The target was an AIR synthase-related protein from Actinomycetes, possibly a single domain of it: EHPDDRVRRAAGPVPGGGGRPGDRVRLTADLGGGWRPGYHGRQWDSTSRRTSAELRQMQGYVAAAQPAAAKDVSMAGIVGTLGMLAEASGCGAVLDVAAVPRPAAATMGDWLTCFPGFAMLTTGPQAEAPAGPADTAVCGELVAGAGVRLRWPDGEITTALAGGVTGMGAAA

The starting design was a 65-residue minibinder: DDTEVGLLAMRFLRKNGIDIDDMTDDDYDELNDYIKRVIPDFKDYDEDEFKEVVKEMDSMFDLIR

Co-folded model of the target and the binder:
Amino acid sequence: EHPDDRVRRAAGPVPGGGGRPGDRVRLTADLGGGWRPGYHGRQWDSTSRRTSAELRQMQGYVAAAQPAAAKDVSMAGIVGTLGMLAEASGCGAVLDVAAVPRPAAATMGDWLTCFPGFAMLTTGPQAEAPAGPADTAVCGELVAGAGVRLRWPDGEITTALAGGVTGMGAAA
Amino acid sequence: DDTEVGLLAMRFLRKNGIDIDDMTDDDYDELNDYIKRVIPDFKDYDEDEFKEVVKEMDSMFDLIR
């Protein structure tokens, strides 16, 4: 069970669950662009400024990297989407907040909760792959249990989502 | 981009129950010392520098339940 051979699987669809406790969490996100007019703090528009080639390269990232699991960051934001990925994987997650790639024009709280133009959470072993103009960084891990916790630079941990229920509900 | 410094300053304010607009010179000295325990090579920030980096971490309080 412990040999982790998920990365060597044939190139096929990558599930939205299938991570395990101990798997690293990686965010790949386009930090270009800005807040959509009228949606400050809620919707980040990186896509309008990208060429078709750049968009295709970013959109192809997951298929090229073949992580154990992947999930597009949705209107639930980075924290909420990480919660969904962890729940689908039967575990919880810890996000290292200082390691999260973030645009200079976005406050951290807004960035972690907004609907981005392109951001992808992946977990578990994966191959190196081109991300086009997107930045990528390991910024957390899956852990036993449920919910999403934030790890701060002083080592302290706080709770962002207590449970693993879809929609950021109570603990499972 | 001083994300770690901003996050640590927020932790300090939260743990001590201090509004940044009410901090004294002694509070700023204590904050600089706190950060140096996490980032040993940290060079002191002044009041204006701390206010800027804390503003960048706005809305993080909404995430802490």

The site combined a hydrophobic surface (the target's Val97, Ala98, Met108, Leu112, Trp152 and Pro153) with the charged Arg102, Asp110, Asp154 and Glu156. The binder met it with three helices and a C-terminal loop. Below, residues numbered up to 65 are the binder's, and higher numbers are the target's. All structures and effects came from computational prediction, and none was confirmed by experiment.

The first variant changed aspartate 1 to phenylalanine, leucine 7 to glycine, arginine 11 to tyrosine and glutamate 56 to aspartate. Asp1 had no stable contact, Leu7 lay against the target's Val97, Ala98, Trp152 and Pro153, Arg11 paired with Asp154, and Glu56 made a backbone hydrogen bond with Met108. The variant ranked far worse than the start and could not be placed reliably. Lost leucine packing and a lost charge pair were plausible causes.

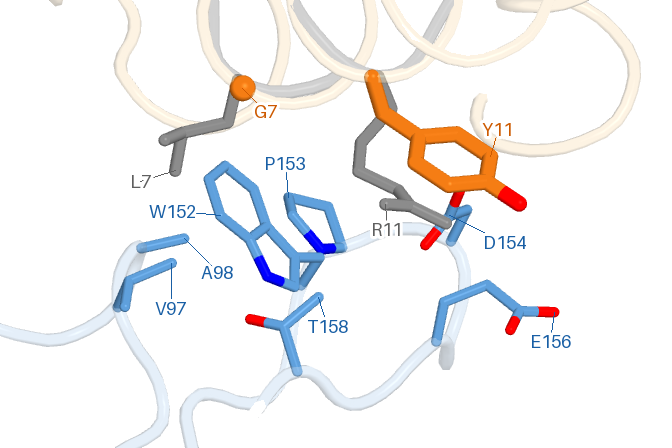
Arginine 11 to tyrosine and leucine 7 to glycine, overlaid on the earlier pose near Val97, Trp152 and Asp154, with old side chains gray, new ones orange and target residues blue. Throughout, dashed lines are the polar contacts of just the one model drawn; the description keeps to bonds found in a majority of the models.

Threonine 3 to tyrosine came with glutamate 56 to leucine. Thr3, in helix 1, hydrogen-bonded to the target's Arg102, while Glu56, in helix 3, held the Met108 backbone. Predicted affinity decreased sharply. No dependable pose emerged, though larger or less polar side chains may have suited this region poorly.

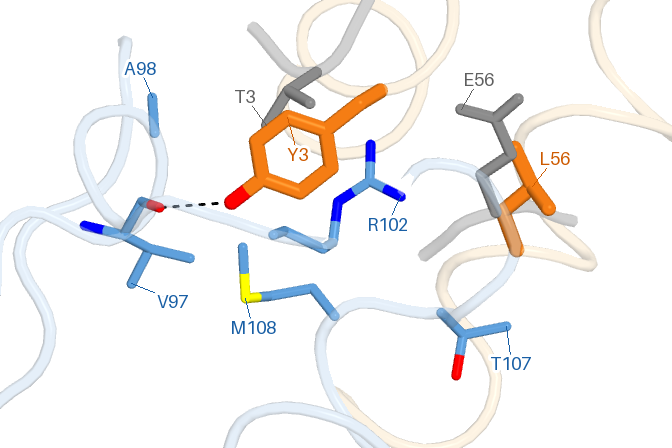
Threonine 3 to tyrosine and glutamate 56 to leucine, with Arg102 and Met108.

Another variant combined leucine 7 to isoleucine, arginine 11 to lysine, serine 59 to leucine and methionine 60 to glutamate. Leu7 and Arg11 both touched the target's Trp152. In the loop, Ser59 hydrogen-bonded to Asp110, and Met60 nestled among Met108, Gly109, Leu112 and Trp152. Predicted binding was reduced. Ile7 kept leucine's partners, Lys11 paired with Asp154 and Glu156, and Leu59 reached the hydrophobic surface, but Glu60 only grazed Trp152. A carboxylate was probably a poor substitute for methionine in such nonpolar surroundings.

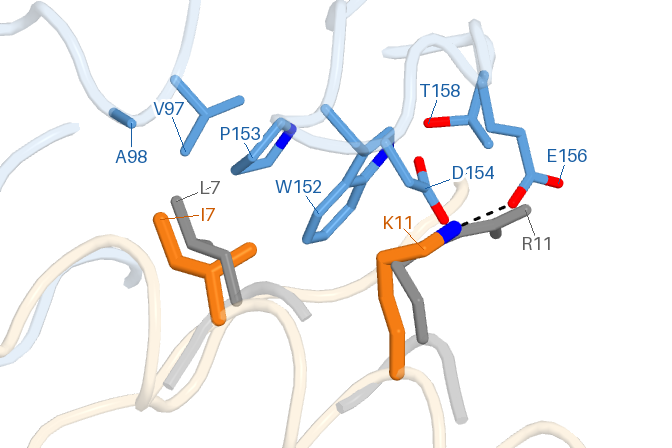
Leucine 7 to isoleucine and arginine 11 to lysine, beside Trp152, Asp154 and Glu156.

Aspartate 1 to tryptophan, methionine 10 to phenylalanine, arginine 11 to tyrosine and aspartate 58 to histidine were tried together. Asp1 lacked a steady partner, Met10 and Arg11 rested on the target's Trp152, and Asp58 bonded backbone to backbone with Gly109. The set was predicted to be severely damaging and left the pose uncertain. Losing the salt bridge from Arg11 to Asp154 may have contributed.

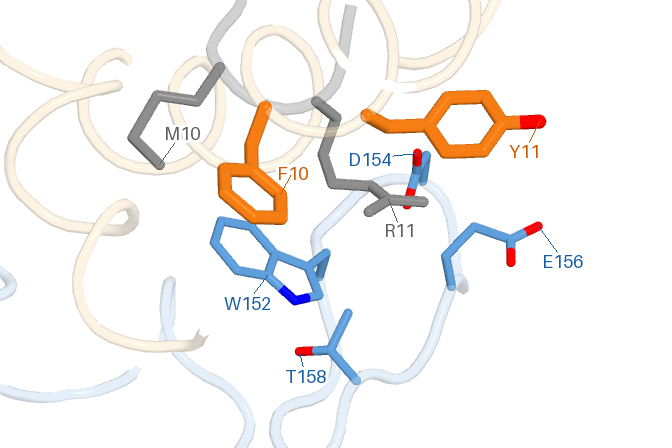
Arginine 11 to tyrosine and methionine 10 to phenylalanine, overlaid on the earlier pose near Trp152 and Asp154.

Isoleucine 64 to valine shortened a loop residue lying against the target's Trp152 and Thr158. It ranked worse than the start. With no reliable placement, weaker packing by the smaller side chain was only a possibility.

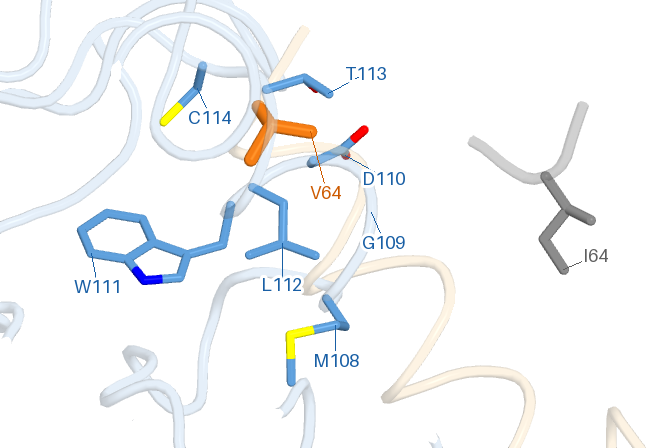
Isoleucine 64 to valine, overlaid on the earlier pose, with Met108, Leu112 and Thr113.

Arginine 11 to lysine was paired with glutamate 56 to glutamine. Arg11 touched the target's Trp152 and Glu156 and formed a salt bridge with Asp154, while Glu56 bonded to the Met108 backbone. Predicted affinity increased, and this variant became the running best. Lys11 stayed on Trp152 and bridged to both Asp154 and Glu156, and Gln56 kept the backbone bond. Fuller pairing with the acidic patch may have helped, although neither change was tested alone.

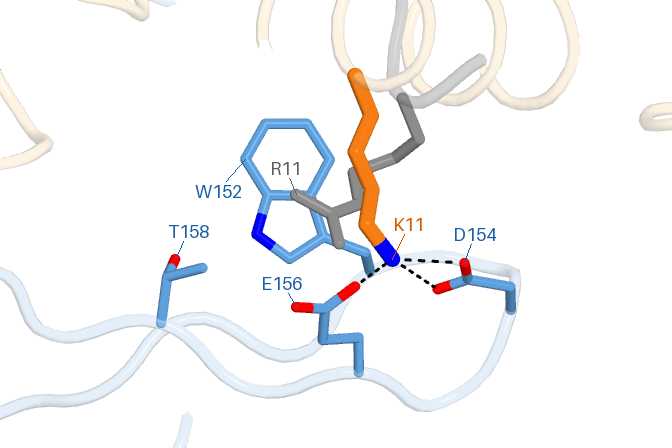
Arginine 11 to lysine, among Trp152, Asp154 and Glu156.

On that background, methionine 57 to glutamate replaced a helix 3 residue that leaned on the target's Met108. The change was expected to reduce affinity. Glu57 formed a salt bridge with Arg102 instead, which apparently did not repay the lost nonpolar contact.

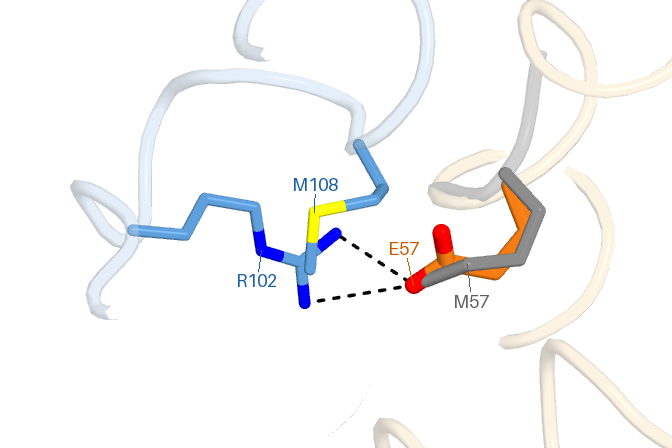
Methionine 57 to glutamate, with Arg102 and Met108.

Lysine 11 to phenylalanine altered the residue lying on the target's Trp152 and pairing with Asp154 and Glu156. Predicted binding was greatly reduced, and no trustworthy pose remained. An aromatic ring cannot form salt bridges, so the result suggested that positive charge mattered here.

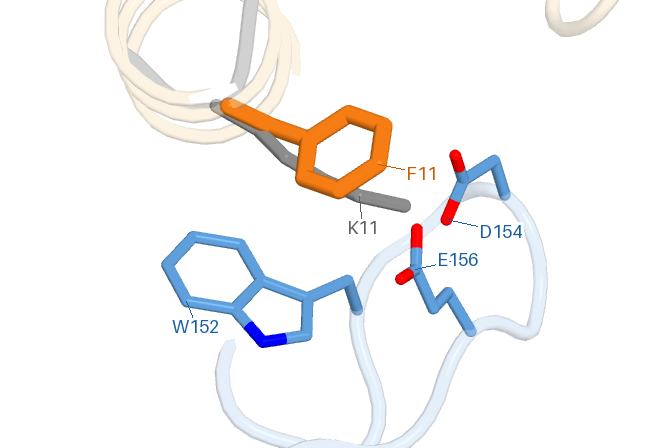
Lysine 11 to phenylalanine, overlaid on the earlier pose by Trp152, Asp154 and Glu156.

The next variant carried lysine 11 to arginine, lysine 15 to glutamate, tyrosine 34 to phenylalanine and leucine 63 to tyrosine. Both lysines paired with the target's acidic patch, Tyr34 in helix 2 hydrogen-bonded to Asp154, and Leu63 touched Leu112 and Thr113. It ranked worse than the running best. The binder adopted a different pose, with Arg11 bonding to the Met168 backbone, Phe34 against Ala171, Glu15 skimming Met75 and Ala172, and Tyr63 lacking a stable partner. Reversing a charge and removing a hydroxyl may have loosened the hold on the acidic patch.

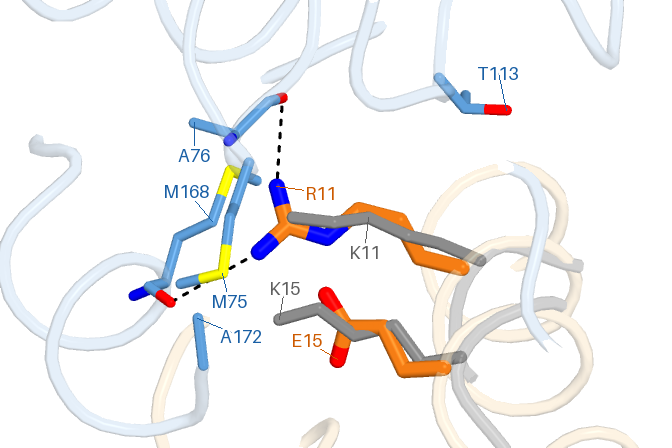
Lysine 11 to arginine and lysine 15 to glutamate, with the old binder overlaid on the new pose near Met75, Met168 and Ala172.

Leucine 7 to lysine changed the helix 1 residue seated against the target's Val97, Ala98, Trp152 and Pro153. Predicted affinity decreased steeply. The binder had no convincing placement, probably because this nonpolar pocket could not compensate for burying a charge.

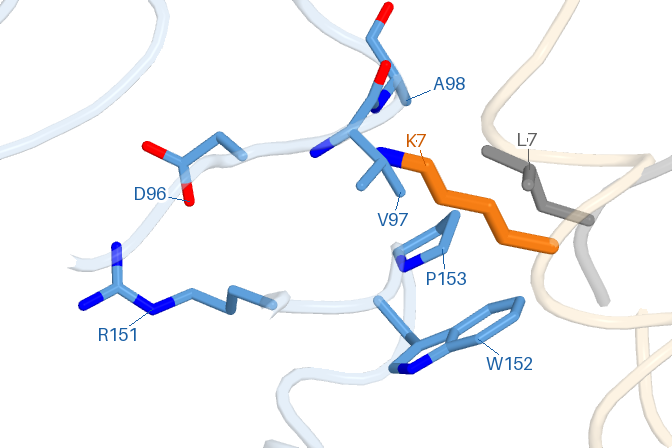
Leucine 7 to lysine, overlaid on the earlier pose among Val97, Ala98, Trp152 and Pro153.

Leucine 7 to isoleucine returned alongside glutamine 56 to lysine, methionine 57 to tyrosine and arginine 65 to asparagine. Leu7 occupied its pocket, Gln56 and Met57 engaged the target's Met108, and Arg65 brushed Thr159. This combination ranked far worse. Ile7 retained the pocket, Tyr57 hydrogen-bonded to Arg102 and Asn65 to the Thr159 backbone, but Lys56 lost the backbone bond to Met108. Met10 also left Trp152, and Met60 left Leu112. Together these losses may have outweighed the new bonds.

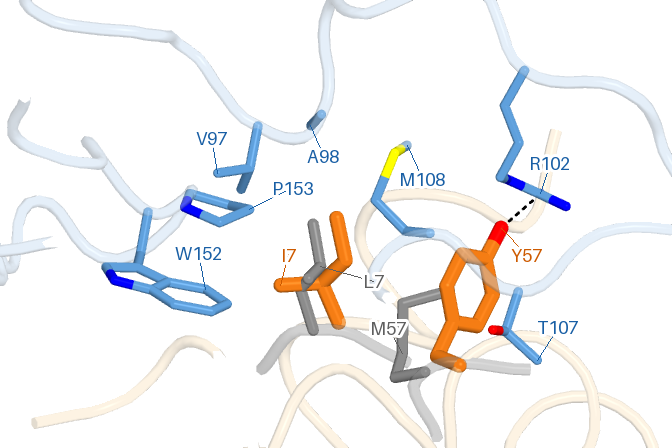
Leucine 7 to isoleucine and methionine 57 to tyrosine, with Arg102, Met108 and Trp152.

Serine 59 to glycine changed a loop residue that touched the target's Gly109 and hydrogen-bonded to Asp110. Predicted binding was improved, and the change was carried forward. Gly59 hardly met Gly109, but Gln56 gained a hydrogen bond to Arg102 and Ile64 regained contact with Thr158. Glycine's backbone freedom perhaps let the surrounding residues settle more favorably.

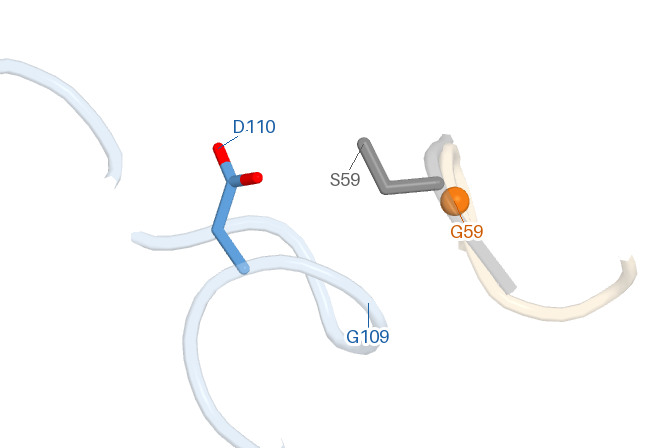
Serine 59 to glycine, beside Gly109 and Asp110.

Leucine 7 to valine, leucine 8 to tryptophan, lysine 55 to valine and glutamine 56 to methionine came next. Both leucines touched the target's Pro153, Lys55 grazed Thr107, and Gln56 bonded to Arg102 and Met108. The changes were expected to reduce affinity greatly. The pose was too uncertain to explain why, though helix 1 may have fitted poorly with its side chains resized.

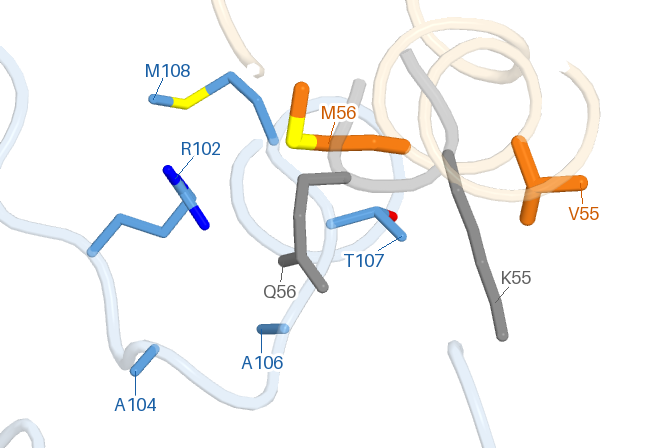
Glutamine 56 to methionine and lysine 55 to valine, near Arg102, Thr107 and Met108.

A further variant joined leucine 7 to isoleucine, lysine 11 to valine, tyrosine 34 to glutamine and valine 38 to phenylalanine. Leu7 sat in its pocket, and the others all contacted the target's Asp154. It ranked far worse and gave no reliable pose. Disrupting the contacts around Asp154, including the lysine's salt bridge, was a likely cause.

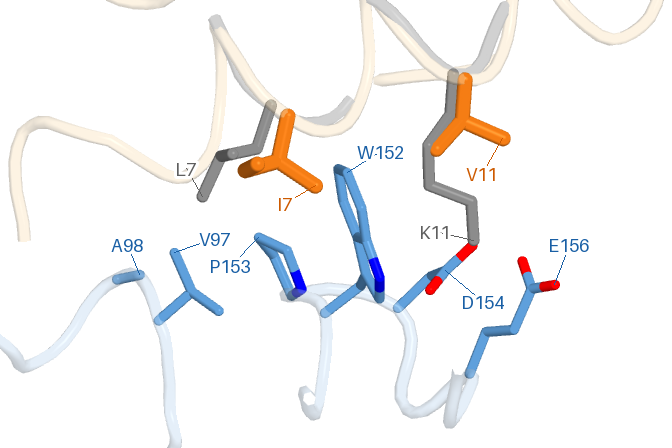
Leucine 7 to isoleucine and lysine 11 to valine, overlaid on the earlier pose near Trp152, Asp154 and Glu156.

Threonine 3 to aspartate, aspartate 48 to glutamate, leucine 63 to phenylalanine and arginine 65 to aspartate were made together. Thr3 touched the target's Ala98 and bonded to Arg102, Asp48 had no stable contact, Leu63 lay on Leu112 and Thr113, and Arg65 held the Thr159 backbone. The set was predicted to be advantageous and became the running best. Asp3 formed a salt bridge with Arg102, while Phe63 moved onto Leu150 and Ala160 and made a backbone hydrogen bond to Thr158. Asp65 rested on Thr158, and Glu48 remained unengaged. The new charge pair and the ring's packing on the target's strands were plausible contributors, but neither was isolated.

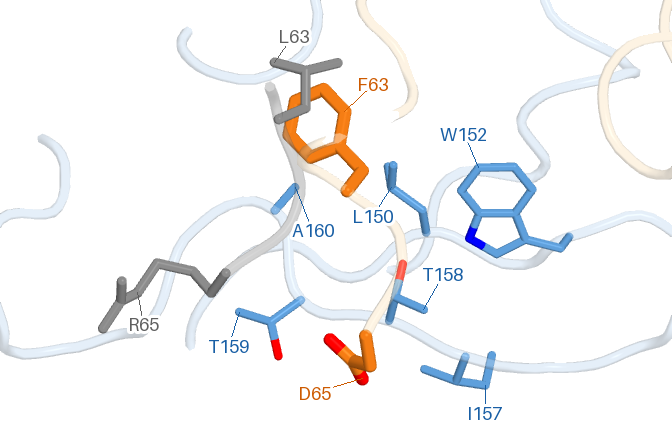
Leucine 63 to phenylalanine and arginine 65 to aspartate, with the old binder overlaid on the new pose by Leu150, Thr158 and Ala160.

Methionine 10 to valine accompanied aspartate 58 to arginine. Met10 by then had no steady partner, and Asp58 made backbone hydrogen bonds with the target's Thr107 and Gly109. Predicted binding was essentially unchanged, and the pair was not kept. Val10 stayed out of steady contact, while Arg58 preserved those bonds and added a salt bridge to Asp110. Position 58 seemed to work mainly through its backbone.

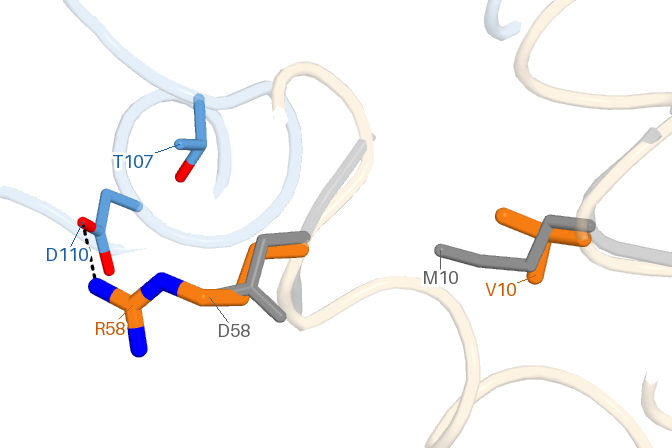
Aspartate 58 to arginine and methionine 10 to valine, with Thr107 and Asp110.

Leucine 7 to threonine was combined with phenylalanine 63 to tyrosine. Leu7 filled the pocket by the target's Trp152, and Phe63 covered Leu150 and Ala160. The variant ranked far worse and could not be positioned with confidence. Each change brought a hydroxyl to a nonpolar contact, so either could have been responsible.

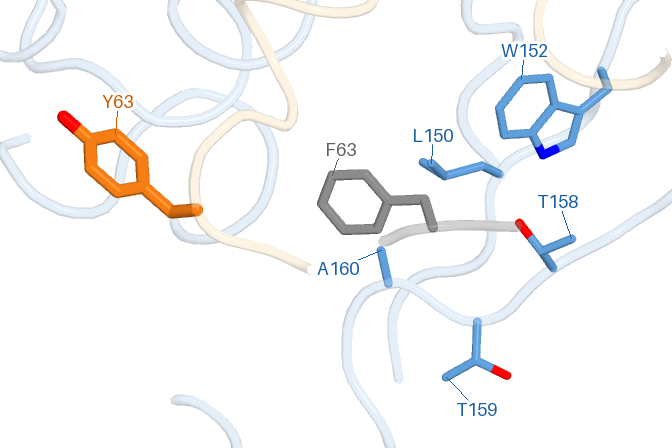
Phenylalanine 63 to tyrosine, overlaid on the earlier pose near Leu150, Trp152 and Ala160.

The best design overall ranked far better than the start, had a confidently predicted interface, and carried Asp3, Lys11, Glu48, Gln56, Gly59, Phe63 and Asp65: DDDEVGLLAMKFLRKNGIDIDDMTDDDYDELNDYIKRVIPDFKDYDEEEFKEVVKQMDGMFDFID

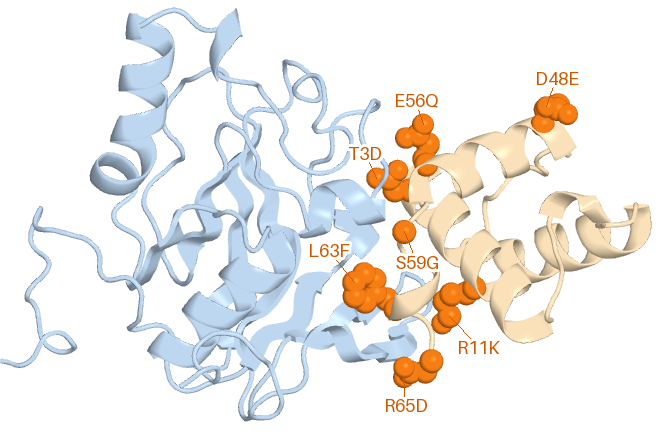
The final complex, with the target pale blue, the binder pale orange and side chains that differ from the start as orange spheres.

The predictions favored a hydrophobic center around the target's Trp152, supplied by the binder's Leu7, Met60 and Ile64, with Met57 on Met108 and Phe63 on Leu150 and Ala160. Around it they favored complementary polar groups: Lys11, Lys15 and the Tyr34 hydroxyl toward the acidic Asp154 and Glu156, and Asp3 and Gln56 toward Arg102. Positions 56 and 58 supplied backbone hydrogen bonds, and glycine was preferred to serine at 59. The clearest things to avoid were lysine at 7, phenylalanine at 11, glutamate at 57 and valine at 64, each predicted to be damaging alone. More broadly, every variant that replaced Leu7 or removed the positive charge at 11 ranked worse, though most carried other changes too.